# Antibody Fv variants against the L-rhamnose operon regulatory protein

The target is the L-rhamnose operon regulatory protein from Enterobacteriaceae.

Target sequence: MPWRINFLSLRTLHRQLKQQTGLTPQRYLNRLRLMKARHLLRHSEASVTDIAYRCGFSDSNHFSTLFRREFNWSPRDIRQGRDGFLQ

Starting Fv, with heavy and light chains each numbered sequentially: VH: EVQLVESGGGLVQPGRSLRLSCTASGFTFSRHIMSWVRQAPGKGLEWVAEIRSKSRKYHTEYAESVKGRFTISRDDSKSIVYLQMNSLRTEDTALYYCTRLELADDGENGTIAFVLDVWGKGTTVTVSS VL: DIQMTQSPSSVSASVGDRVTITCRASQSILDDLNWYQQKPGKAPKLLIYAASILQSGVPSRFSGSGSGTDFTLTISSLQPEDFASYFCQQSLLNPATFGGGTKVEME

Predicted structure:
Amino acid sequence: MPWRINFLSLRTLHRQLKQQTGLTPQRYLNRLRLMKARHLLRHSEASVTDIAYRCGFSDSNHFSTLFRREFNWSPRDIRQGRDGFLQ
Amino acid sequence: EVQLVESGGGLVQPGRSLRLSCTASGFTFSRHIMSWVRQAPGKGLEWVAEIRSKSRKYHTEYAESVKGRFTISRDDSKSIVYLQMNSLRTEDTALYYCTRLELADDGENGTIAFVLDVWGKGTTVTVSS
Amino acid sequence: DIQMTQSPSSVSASVGDRVTITCRASQSILDDLNWYQQKPGKAPKLLIYAASILQSGVPSRFSGSGSGTDFTLTISSLQPEDFASYFCQQSLLNPATFGGGTKVEME
């Protein structure tokens, strides 16, 4: 269970997270960061570049590539509501 | 001074309707996301609904417990947010707070987070036979 | 929905005590965790956002820590005005969800 991680070795934590989510810790973290970015794009006026940076990505082009891979929409598409969210 | 003032609470029977209003002042209301949060007597806080700005097409979201019964709306010209509450149930009894959602920022390279930074004093809704 | 579990539900303490309140999320919420204080008969007031950042005007005896799923609010030396209820809230995803609250009351 992920919430027990404070008392486990790093290797054990990686195994448990992979078993619970199917993801490595880095990929799980990146997915959460991308979900936060999508939330900010939907609900705020902050620029795509600012959102990428503040969600922990150092390169906005790489962010956009990962974002599209995860959601099948670009950050700009989400901002503009092309996924149907802002109807 | 930033203020939110709720009104429209009262005692109503189950199945009836009530409309809450929240008048905002001291900030650019039309640019902000507005929310309702309720607190049943002696209980914790429950988010109820929120409505986005015009630039976000006034998109609304609701807690599952009120979806289909409650409608949040806003009038930017009057700086008022409303909560229309239909088919009221006894479990809707609570103090209803109007809240402002803000994007808090601690600097250029700092953390960014949504917060409920302004709260009204609340208006009481009692649903009882 | 992300469930927030807060403990303890109440604590009895004396002025000067160190008080620690915990909040656990049902999944990682990064550091998008806020803390609110609610005094009897009053609306909640934002204390801490993003797990550890003090809102303007909040005394430095309040501190927040944690990330992922486990978070704490600490009052380093309890003052008479700190007897109140405290709520955590995740703000990563809608619906924003609150912990059940912790009532800090005089021993």

Every structure and binding effect described here is computed, not measured.

## Step 1: heavy I33Y

What does tyrosine do in place of isoleucine in CDR-H1? Heavy I33Y is predicted to be very harmful, so the starting design remains the baseline. Heavy I33 rests against target H43, whereas the variant cannot be placed reliably on the target. The aromatic ring may be too bulky for this spot.

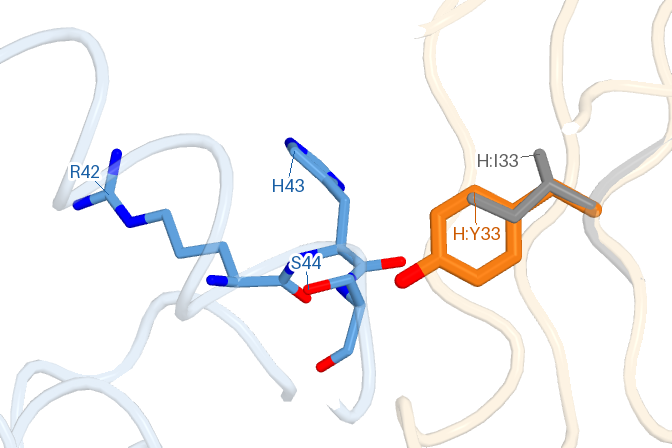
Heavy I33Y laid onto the baseline pose beside target R42, H43 and S44, with the old side chain gray, the new one orange and target residues blue. Only one of the repeated predictions is pictured each time, with dashes for its possible hydrogen bonds; the text follows the consensus of the predictions, so the two can differ.

## Step 2: heavy H59V

How does valine compare with histidine in CDR-H2? Heavy H59V is predicted to be harmless but no better, and the baseline stays. Heavy H59 lies against target F85 and L86 and hydrogen-bonds to the F85 backbone. Valine cannot make that side-chain bond and keeps only the L86 contact. A new hydrogen bond from heavy E50 to target H43 may offset the loss.

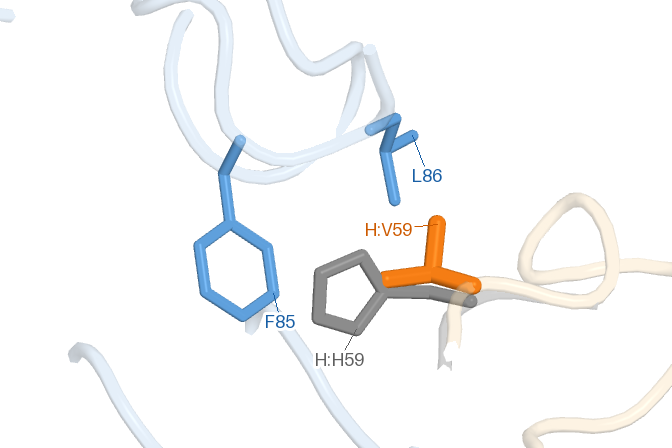
Heavy H59V with target F85 and L86.

## Step 3: heavy E108D

Does shortening an acidic side chain in CDR-H3 matter? With heavy E108D, predicted binding is about the same, and the swap is not kept. Neither acid makes lasting contact with the target. Elsewhere, heavy L103 loses its contact with target L40 at no evident cost.

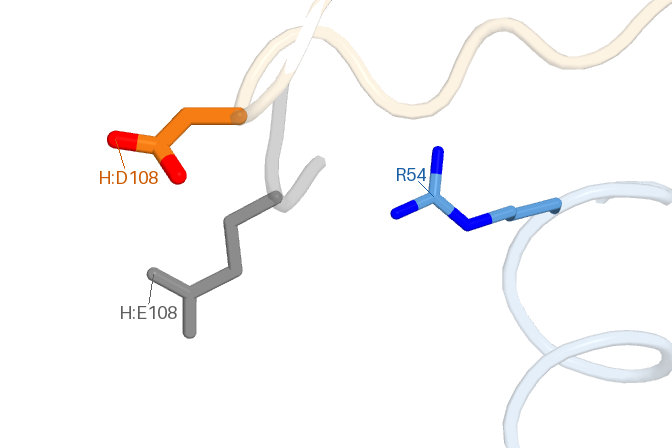
Heavy E108D with target R54.

## Step 4: light L30K

What happens when a CDR-L1 leucine becomes lysine? Light L30K is expected to be a much weaker binder and is dropped. The leucine sits against L32 and K36 on a target helix, but the variant has no dependable binding arrangement. Lysine probably gives up nonpolar packing while bringing positive charge near target R33 and K36.

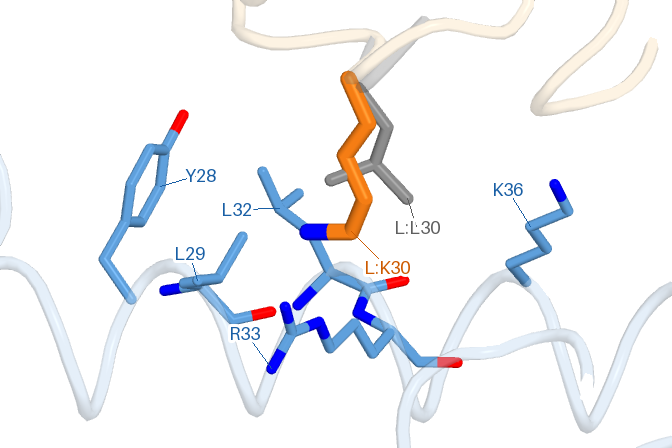
Light L30K laid onto the baseline pose, with target Y28, L29, L32, R33 and K36.

## Step 5: heavy L103N

How does an amide fare in place of a CDR-H3 leucine? Heavy L103N is predicted to destabilize the complex greatly, so leucine stays. In the baseline it leans on target L40, while with asparagine the Fv's placement becomes uncertain. The two side chains are similar in size, which suggests that nonpolar character matters here.

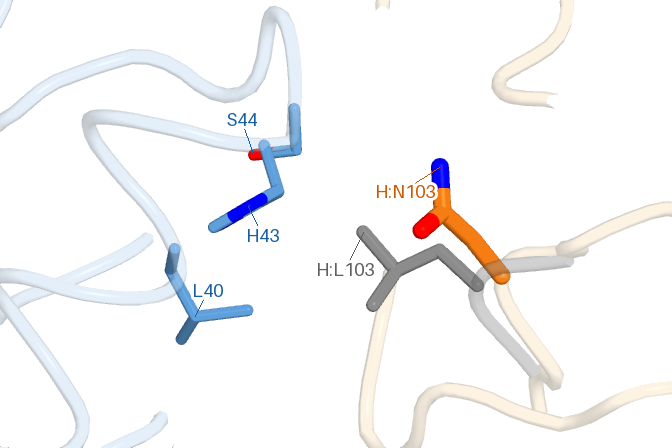
Heavy L103N with target L40, H43 and S44.

## Step 6: light D32I + L93A

What follows from changing CDR-L1 and CDR-L3 together? Predicted binding is far weaker with light D32I + L93A, and neither swap is kept. Light D32 forms a salt bridge with target K36, and light L93 contacts target M35. Isoleucine cannot pair with a charge, and alanine offers less packing surface than leucine. The variant yields no trustworthy complex, and either swap or both could be responsible.

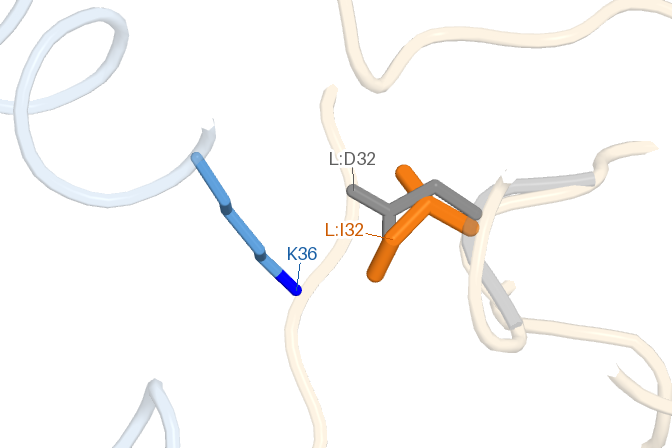
Light D32I laid onto the baseline pose, with target K36.

## Step 7: heavy E108V

What if heavy position 108 loses its charge altogether? Heavy E108V is predicted to be neutral, leaving the baseline as it is. Like glutamate and aspartate, valine has no persistent partner on the target, which probably explains why the three perform alike.

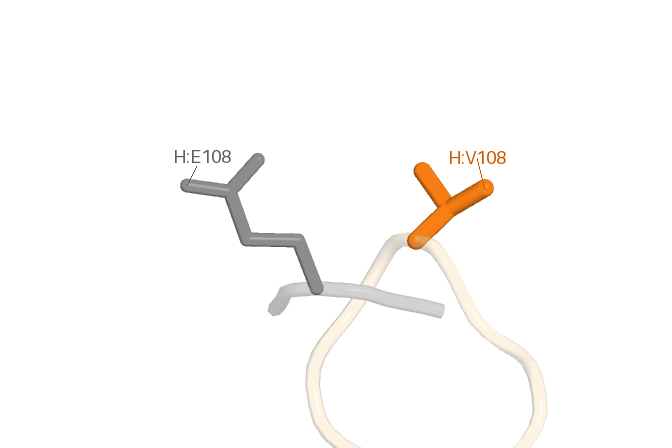
Heavy E108V, with the old binder laid onto the new pose and no target residue close enough to draw.

## Step 8: heavy I33T

How does threonine fare at heavy position 33? Heavy I33T is predicted to be helpful and becomes the baseline. Where isoleucine presses against target H43, threonine only grazes it, and heavy F114 gains contact with target S44. Together with the tyrosine result, this suggests that a smaller side chain lets the neighboring loops settle more comfortably around target H43.

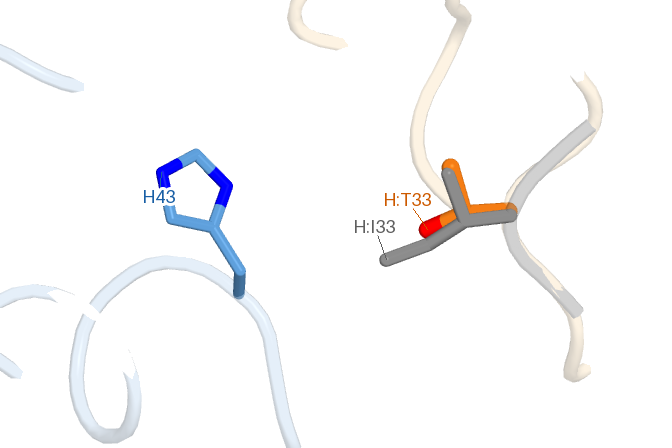
Heavy I33T with target H43.

## Step 9: light L30V

What does a shorter nonpolar side chain do at light position 30? Light L30V is predicted to be severely harmful and is set aside. Leucine reaches target L32 and K36, while the valine variant finds no convincing fit. Since lysine also fares badly, the site appears to need both leucine's reach and its nonpolar surface.

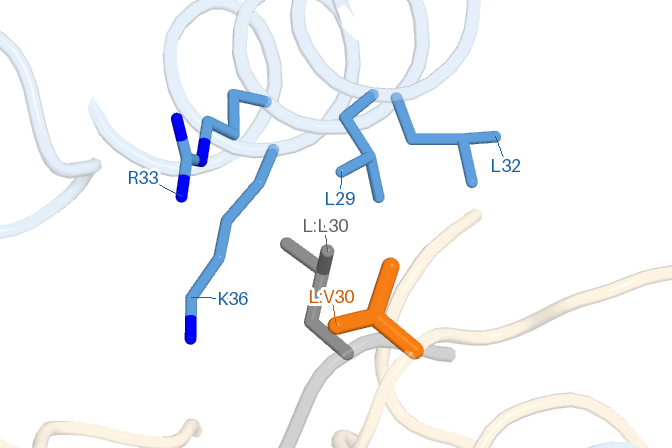
Light L30V with target L29, L32, R33 and K36.

## Step 10: heavy D105S

What happens when a CDR-H3 aspartate becomes serine? Heavy D105S leaves predicted binding essentially unchanged, so aspartate stays. Its salt bridge with target R54 gives way to a glancing contact, suggesting that this charge pair is dispensable.

Elsewhere, heavy T33 meets target H43 and hydrogen-bonds to it in place of heavy R52, which now sits near the like-charged target R42. Heavy S55 loses its bond to target E45, and heavy R56 comes off target H43. These changes may roughly cancel.

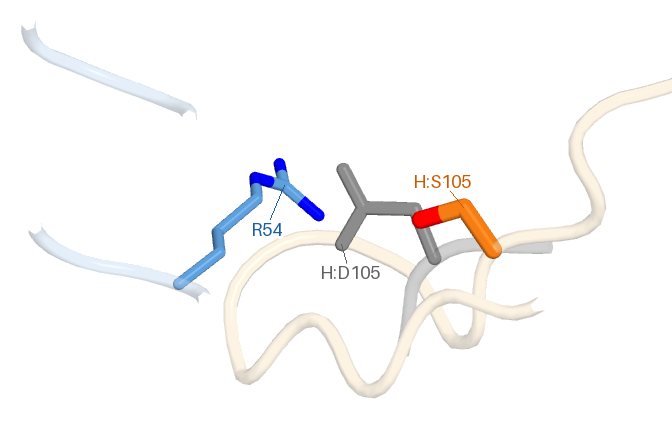
Heavy D105S with target R54.

## Step 11: light Q27I

How does isoleucine compare with glutamine in CDR-L1? Light Q27I is expected to bind about as well as the baseline and is not carried forward. Glutamine brushes target Y28 and L32, and isoleucine brushes only Y28, so the position seems peripheral. The Fv shifts, with heavy T33 again replacing heavy R52 as a hydrogen-bond partner of target H43, for no net predicted gain.

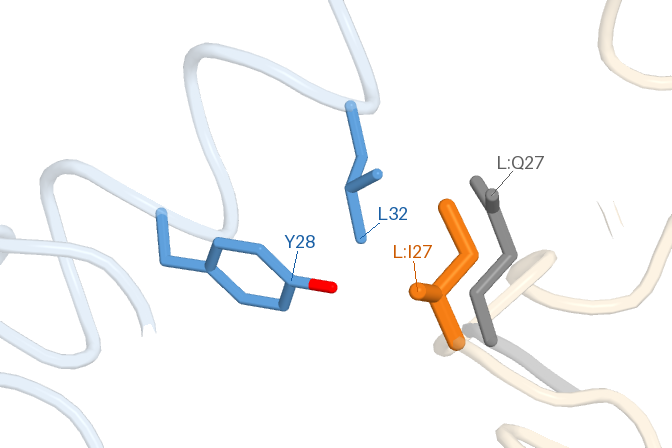
Light Q27I with target Y28 and L32.

## Step 12: light L93D

What does an acid do in place of a CDR-L3 leucine? Light L93D is predicted to stabilize the complex and joins heavy I33T in the baseline. Aspartate preserves leucine's contact with target M35 and adds a salt bridge to target R38, one helical turn away.

The Fv moves, and heavy R56 loses its contact with target H43 and its bond to the target R79 backbone. Heavy T33 takes over the H43 hydrogen bond from heavy R52, but that also happens in neutral steps 10 and 11. The new charge pair is therefore the likelier source of the gain.

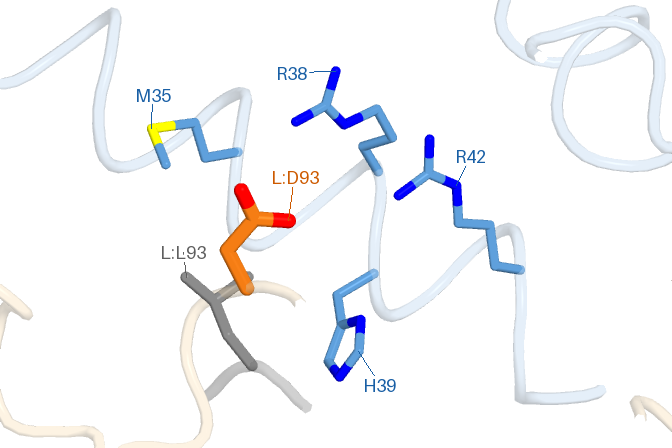
Light L93D with target M35, R38, H39 and R42.

## Step 13: heavy L103R

How does arginine fare at heavy position 103? Predicted binding is much weaker with heavy L103R, and the baseline holds. Leucine contacts target L40, but no reliable bound structure emerges for arginine. As with asparagine, a polar group seems poorly suited here, and repulsion from target R54 may add to the cost.

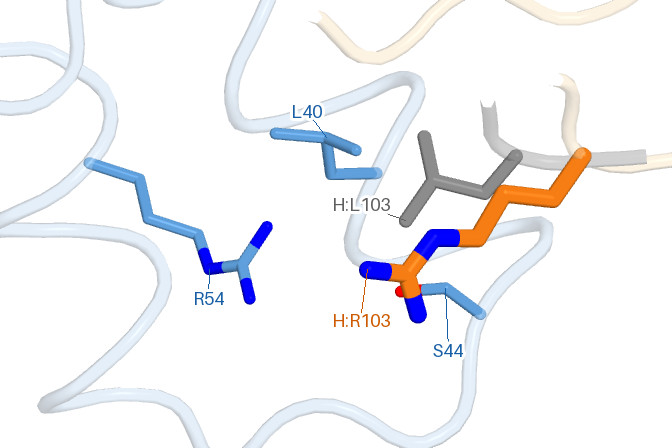
Heavy L103R with target L40, S44 and R54.

## Step 14: heavy F114L + light N94D

What comes of changing both CDR3 loops at once? Heavy F114L + light N94D is expected to be a stronger binder, and both swaps enter the baseline. Heavy L114 covers target H39, L40 and H43, just as phenylalanine does. Light N94 only skims target H39 and H43, whereas D94 forms a salt bridge with target R42 and sits against H43, hydrogen-bonding to it.

As the Fv repositions, heavy R56 regains its bond to the target R79 backbone, while heavy E50 and S55 lose theirs to target H43 and E45, respectively. The added acid is a plausible explanation, but neither swap is tested alone, so neither can take the credit.

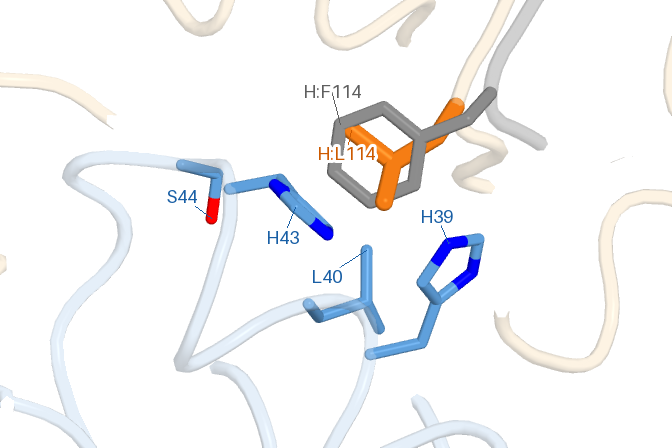
Heavy F114L with target H39, L40, H43 and S44.

## Step 15: heavy E50N

Does trading an acid for a shorter amide in CDR-H2 matter? Heavy E50N is predicted to make little difference and is not kept. Both side chains lie at the edge of contact with target H43. A salt bridge that light D93 makes with target R42 in the baseline disappears without apparent penalty.

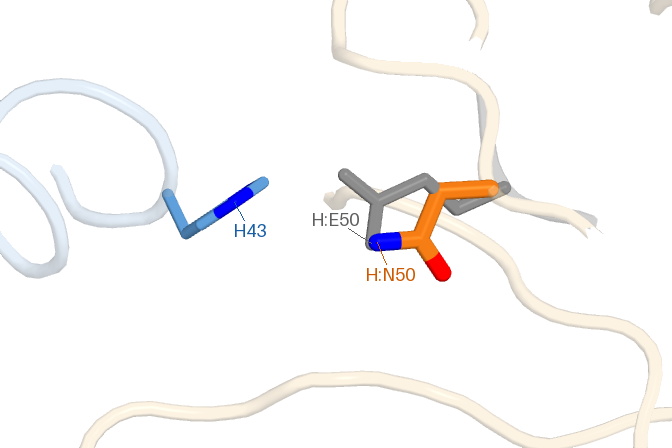
Heavy E50N with target H43.

## The best variant

The top-ranked design carries heavy I33T + F114L and light L93D + N94D. It is expected to be a far stronger binder than the start, and its interface is modelled with confidence.

Final sequence: VH: EVQLVESGGGLVQPGRSLRLSCTASGFTFSRHTMSWVRQAPGKGLEWVAEIRSKSRKYHTEYAESVKGRFTISRDDSKSIVYLQMNSLRTEDTALYYCTRLELADDGENGTIALVLDVWGKGTTVTVSS VL: DIQMTQSPSSVSASVGDRVTITCRASQSILDDLNWYQQKPGKAPKLLIYAASILQSGVPSRFSGSGSGTDFTLTISSLQPEDFASYFCQQSLDDPATFGGGTKVEME

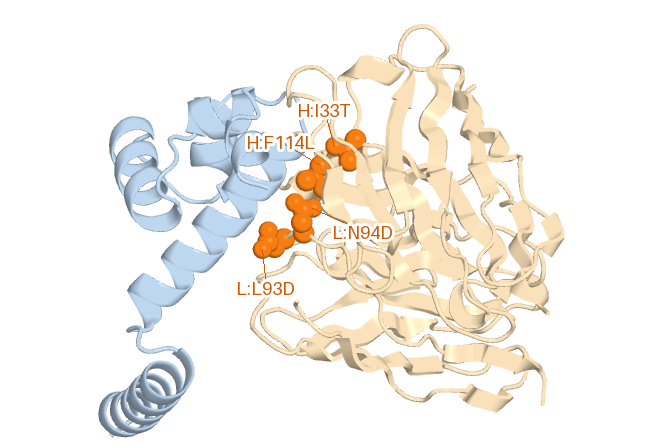
The whole final complex, with the target pale blue, the binder pale orange and side chains that differ from the start as orange spheres.

## What this target wants from a binder

The predictions favor acidic side chains facing the basic residues of the target helix that runs through K36, R38 and R42. In the final model, light D32 pairs with K36, light D93 with R38 and R42, and light D94 with R42. Of these acids, only D93 has its benefit isolated by a single swap.

They also favor nonpolar packing along that helix. Leucine is preferred at light 30, which ends up against target L32 and R33, and at heavy 103, near target L40 and S44. At heavy 114, either leucine or phenylalanine covers target H39, L40 and H43. Beside H43, heavy 33 does best with small, polar threonine.

The swaps tried at heavy 50, 59, 105 and 108 and at light 27 change little. The predictions argue against a bulky ring at heavy 33, polar or positive residues at heavy 103, a shorter or positive side chain at light 30, and removing the light 32 acid while trimming light 93 to alanine.